How does a helical binder grip a surface where exposed hydrophobic side chains sit right beside charges and backbone groups that need polar partners? That is the problem at this site, mostly strands and loops, on the Ig-like domain of BARF1, a secreted Epstein-Barr virus protein. All structures here, and all judgments of whether binding rises, falls or holds, are computed rather than measured.

Target sequence: VTAFLGERVTLTSYWRRVSLGPEIEVSWFKLGPGEEQVLIGRMHHDVIFIEWPFRGFFDIHRSANTFFLVVTAANISHDGNYLCRMKLGETEVTKQEHLS

Starting minibinder, 79 residues: SIASIIDFFLSRLREMARNAKVPARFRRGLRNLRRRLERLKRRVRSSGLSDAERREIIRELRSIAEEIQDEGAAVKRAQ

The binder uses helices 1 and 3 to cover target strand residues V47 and F49, the neighboring loops and W52. Each variant makes one substitution in the incumbent, the best design so far. Substituted positions always belong to the binder.

The first variant is Q to E at position 69, on helix 3. The glutamine lies against target F49, I50 and R55, and hydrogen bonds to R55 and the I50 backbone. In the prediction, this substitution appears to compromise binding, and no reliable pose emerges. A likely reason is that glutamate keeps the shape but lacks the amide's hydrogen bond donor.

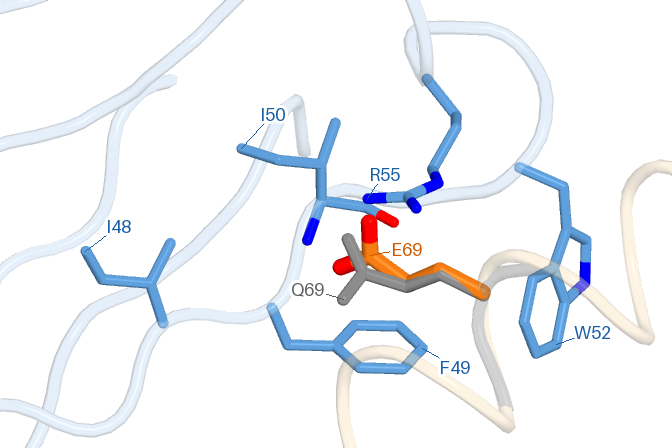
Q to E at position 69, overlaid on the earlier pose near target F49, I50 and R55, with the old side chain gray, the new one orange and target residues blue. The close-ups each come from a single predicted structure, whose polar contacts are dashed; some don't hold up in repeat predictions, and the text doesn't count them.

Q to L at position 69 replaces the same glutamine with a hydrophobic side chain. Basically, it pushes predicted binding downward. The binder cannot be placed with confidence, but leucine presumably fails to make up for the missing hydrogen bonds.

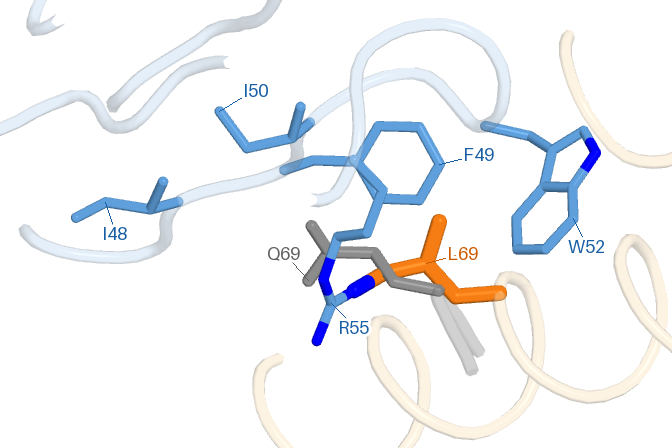
Q to L at position 69, with target F49, I50 and R55.

R to M at position 12, on helix 1, changes an arginine that rests on target F49 and forms a salt bridge with E51. The predicted consequence is greatly weakened binding, with no trustworthy pose. Methionine can imitate arginine's stem, so the missing charged tip is the likely problem.

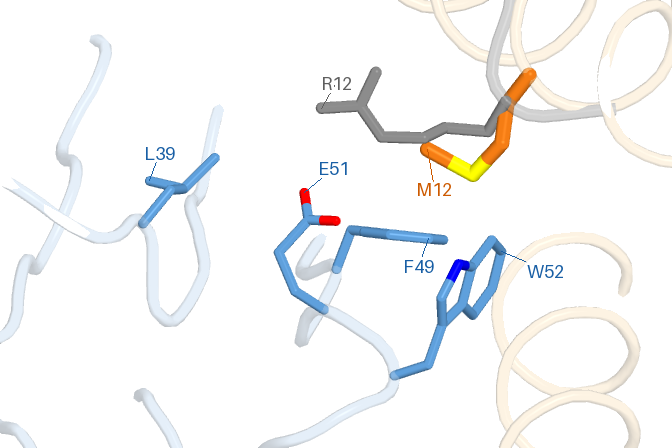
R to M at position 12, overlaid on the earlier pose near target F49 and E51.

I to L at position 5 alters a helix 1 residue that sits against target H44, H45 and V47. Carrying it, the binder forms a far stronger predicted interaction, and this variant becomes the incumbent. Leucine touches the same residues, while the backbone of binder I2 gains a hydrogen bond to target H45. On helix 3, I58 leaves target V47, R62 loses its bond to target D46, and Q69 now bonds to target R55 through backbone. Moving the side chain's branch point may let the helices settle differently.

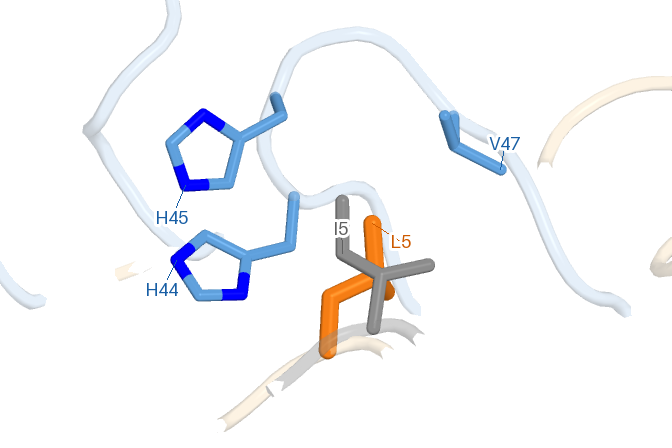
I to L at position 5, with target H44, H45 and V47.

E to R at position 66 reverses a helix 3 charge that pairs with target R55. Predicted binding stays about level, so the incumbent keeps glutamate. The arginine finds no lasting partner, which suggests that this salt bridge is dispensable.

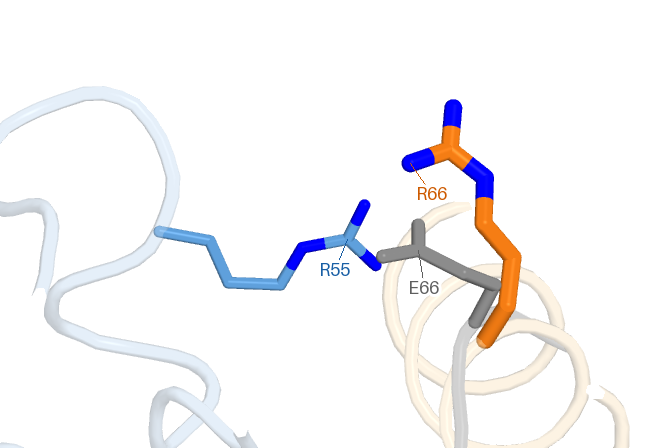
E to R at position 66, with target R55.

L to M at position 61 changes a helix 3 residue that now only grazes target V47. The computed verdict is probably a worse binder. Methionine grazes V47 too, and binder I68 loses contact with target F49, so the cost may come indirectly from a shift in helix 3.

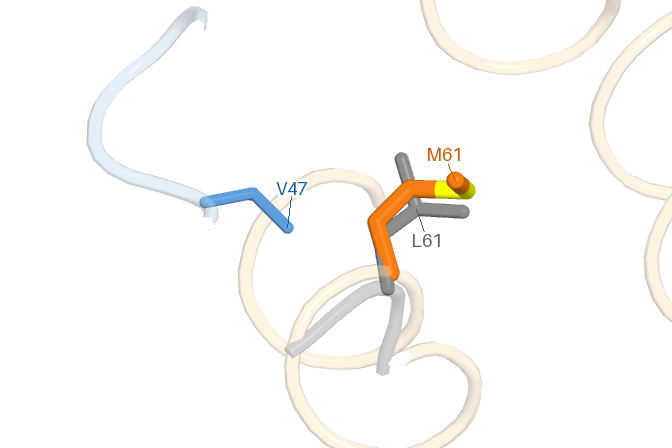
L to M at position 61, with target V47.

F to R at position 9 replaces a helix 1 ring lying on target V47 and F49. By the calculation, it appears to compromise binding severely, leaving no dependable pose. Burying a charge against these hydrophobic residues is probably costly.

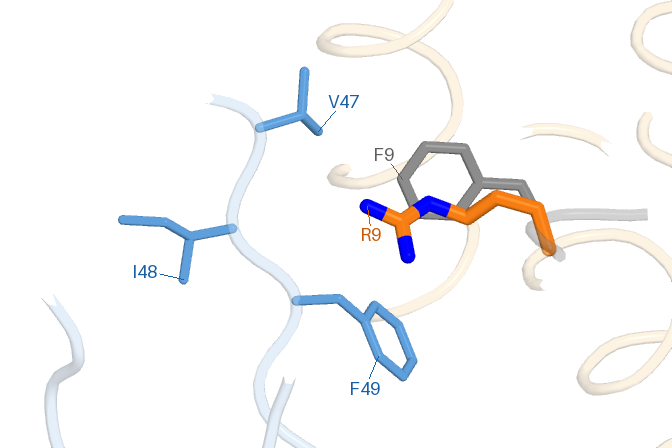
F to R at position 9, with target V47 and F49.

Q to D at position 69 shortens a residue that touches target F49 and R55 and bonds to the I50 backbone. In short, it pushes predicted binding sharply downward. Aspartate forms a salt bridge with R55 but gives up the glutamine's contacts. Binder E66 loses its own bridge to R55, and binder S1 and I2 lose their backbone bonds to target H45. An ion pair seems a poor trade for the amide's reach and donor.

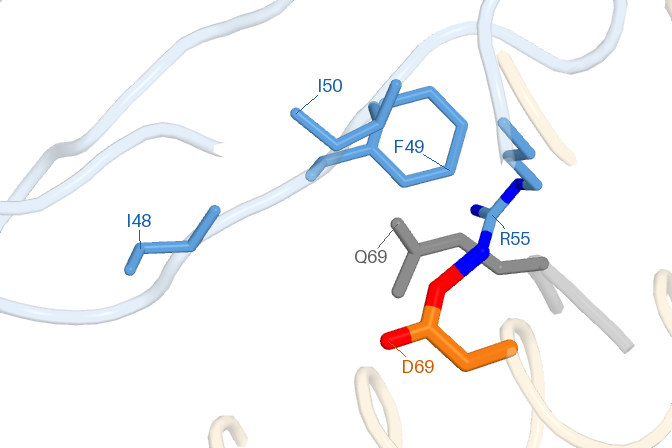
Q to D at position 69, with target F49, I50 and R55.

F to L at position 9 puts a smaller hydrophobic residue where the ring meets target V47 and F49. The modelled consequence is strengthened binding, and the substitution is carried forward. Leucine keeps only the F49 contact, and binder K76 comes off target W52. These losses do not explain the gain, though leucine may fit more easily while keeping the patch nonpolar.

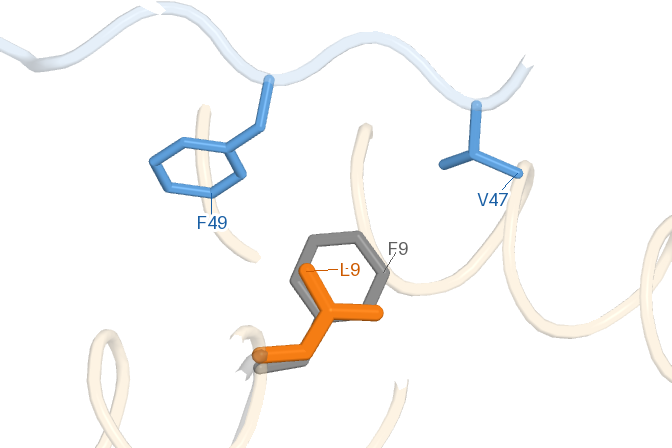
F to L at position 9, with target V47 and F49.

R to P at position 12 replaces the arginine that lies along target F49 and E51 and pairs with the latter. With proline, the predicted interaction is far weaker than the incumbent's. Proline touches target F49 and W52, but the salt bridge is gone. Among other rearrangements, binder F8 leaves target L39 and binder Q69 loses its bond to target I50. Besides removing the charge, proline probably distorts helix 1.

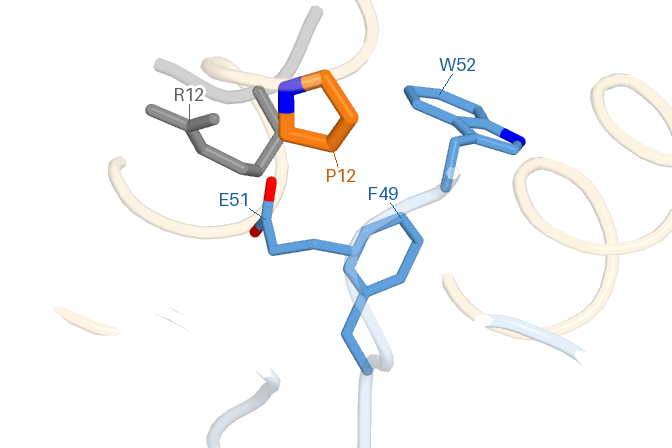
R to P at position 12, with target F49, E51 and W52.

R to K at position 62 swaps a helix 3 residue that only brushes target H45, D46 and V47. Expected binding stays about level, and the incumbent stands. Lysine settles against D46 and V47, target W52 trades binder M16 for K76, and binder R12 fits less closely against target E51. These small changes may cancel.

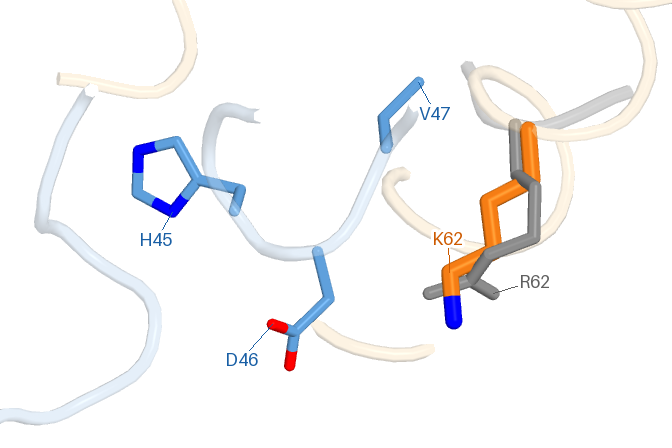
R to K at position 62, with target H45, D46 and V47.

M to I at position 16 changes a helix 1 contact with target W52. On computed evidence this is probably a better binder, and it becomes the incumbent. Isoleucine still meets W52, which gains a contact with binder K76 and a backbone hydrogen bond with binder Q69, while binder E66 loses its bridge to target R55. The less flexible side chain may give the tryptophan a steadier seat.

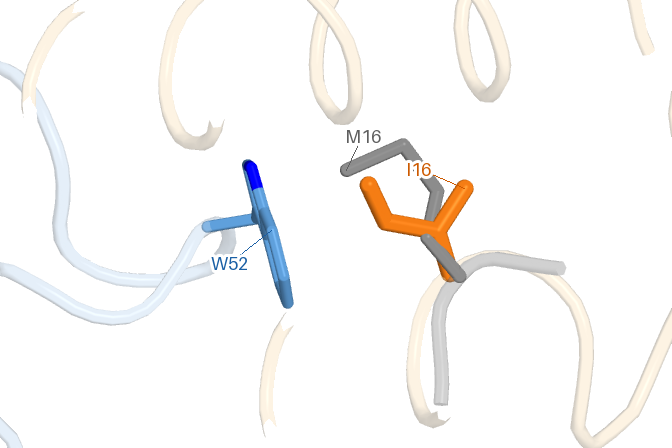
M to I at position 16, with target W52.

I to L at position 2 alters the start of helix 1, which meets target H45 with both its side chain and a backbone hydrogen bond. In the model, the substitution appears neutral, and it is not kept. Leucine still touches H45 without the hydrogen bond, suggesting some tolerance at this edge.

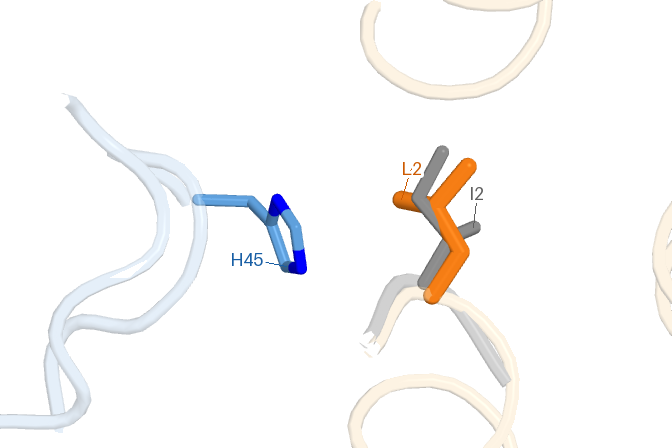
I to L at position 2, with target H45.

A to I at position 65 enlarges a helix 3 residue that just reaches target V47, I48 and F49. Basically, it drives predicted binding far downward. Isoleucine contacts V47 and F49, and binder R62 also reaches V47, but binder L5, L9 and R12 lose their packing against target V47, F49 and E51, respectively. The added bulk probably wedges helix 1 away.

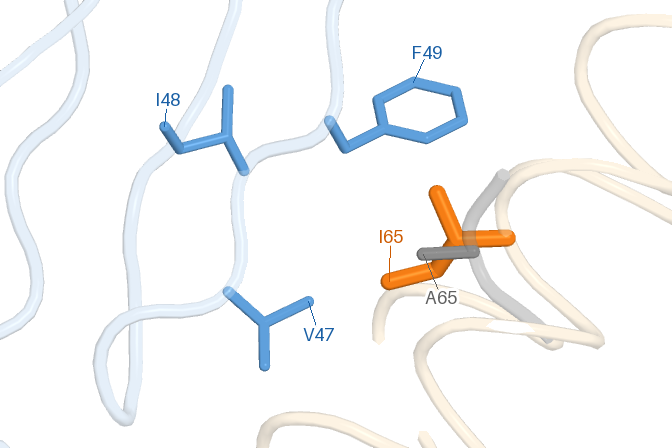
A to I at position 65, with target V47, I48 and F49.

Q to R at position 69 replaces a glutamine that now touches target F49 and R55 and has backbone-mediated bonds with I50, W52 and R55. The predicted consequence is much weaker binding. Arginine keeps F49 and the backbone bond with R55, but not the bonds to I50 and W52. Binder L9 also leaves target F49, and binder E15 and I16 leave W52. As with the other replacements here, glutamine's size and neutral amide seem hard to mimic.

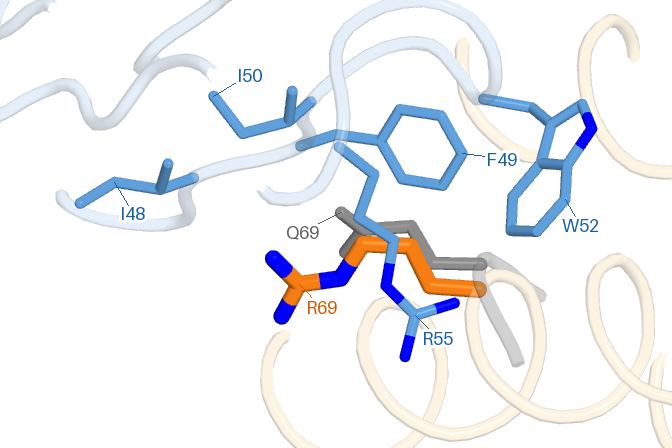
Q to R at position 69, with target F49, I50, W52 and R55.

I to R at position 68 changes a helix 3 residue spanning target F49 and W52. Carrying it, the binder forms a far weaker modelled interaction than the incumbent. Arginine retains only F49, and binder E15 and I16 also lose W52, although binder Q69 and K76 gain contacts. A long, charged side chain probably disrupts the nonpolar packing around the tryptophan.

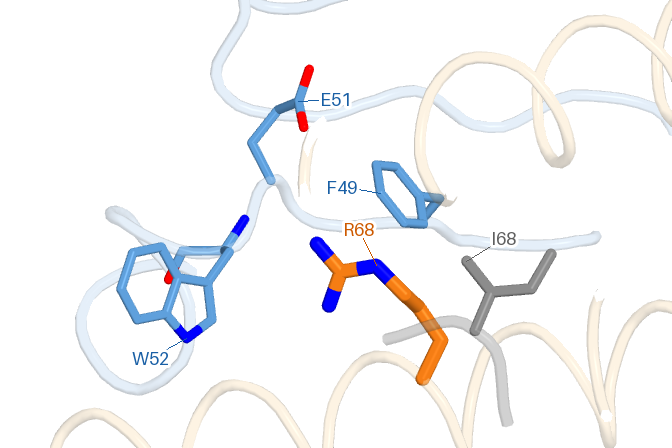
I to R at position 68, with target F49, E51 and W52.

R to L at position 12 puts a branched hydrophobic residue where arginine engages target F49 and E51. Predicted binding drops steeply, and the pose is uncertain. Leucine, like methionine, suits a helix, so the lost pairing with E51 is again the likely cause.

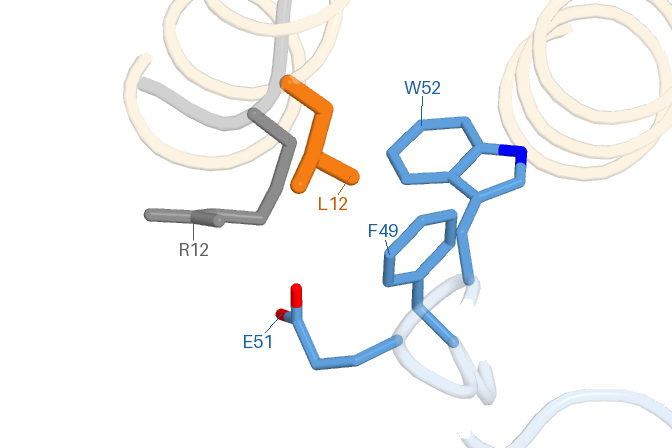
R to L at position 12, with target F49, E51 and W52.

K to I at position 76 replaces a helix 3 lysine leaning on target W52. The computed verdict is probably a neutral change, so lysine stays. Isoleucine touches W52 as well, implying that this contact does not need the charge.

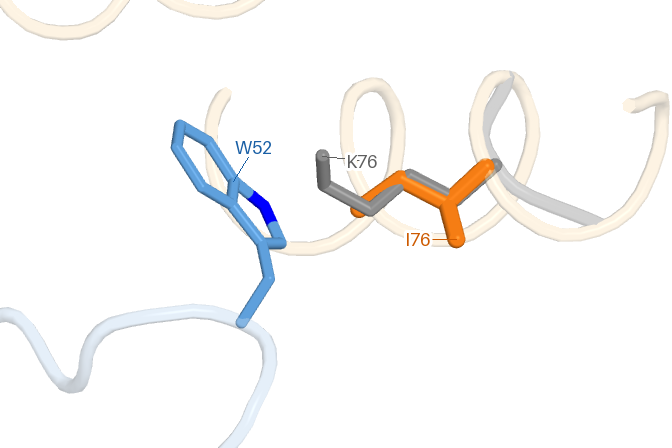
K to I at position 76, with target W52.

The best design of the series carries I to L at position 5, F to L at position 9 and M to I at position 16. It has a confidently modelled interface and is predicted to bind far better than the start.

Its sequence: SIASLIDFLLSRLREIARNAKVPARFRRGLRNLRRRLERLKRRVRSSGLSDAERREIIRELRSIAEEIQDEGAAVKRAQ

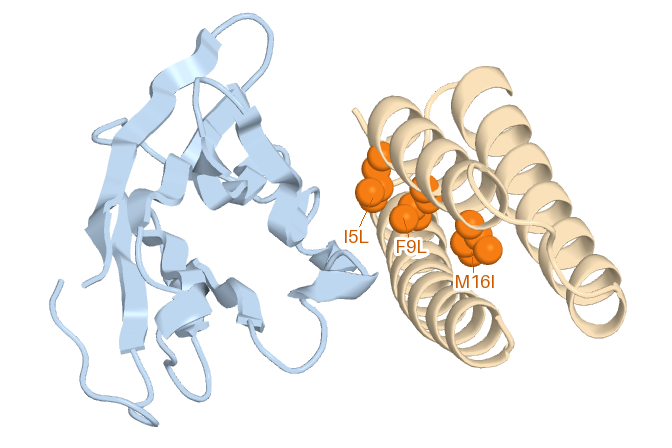
The whole final complex, with the target pale blue, the binder pale orange and the side chains that differ from the start as orange spheres.

For this target, the predictions favor medium-sized aliphatic side chains over the hydrophobic patch: leucine at binder position 5 against target H44, H45 and V47, leucine at 9 against F49, isoleucine at 16 against W52, and isoleucine at 68 across F49 and W52. Binder F8 also covers target L39, R42 and F49, though no variant tests it. The favored polar anchors are arginine at 12, paired with target E51, and glutamine at 69, bonded to the target I50 backbone.

The predictions also favor keeping position 65 small and leucine at 61, while positions 2, 62, 66 and 76 tolerate the one alternative tried at each. They argue against arginine at 9 or 68, bulk at 65, and giving up either polar anchor, even for a residue that makes a new contact of its own.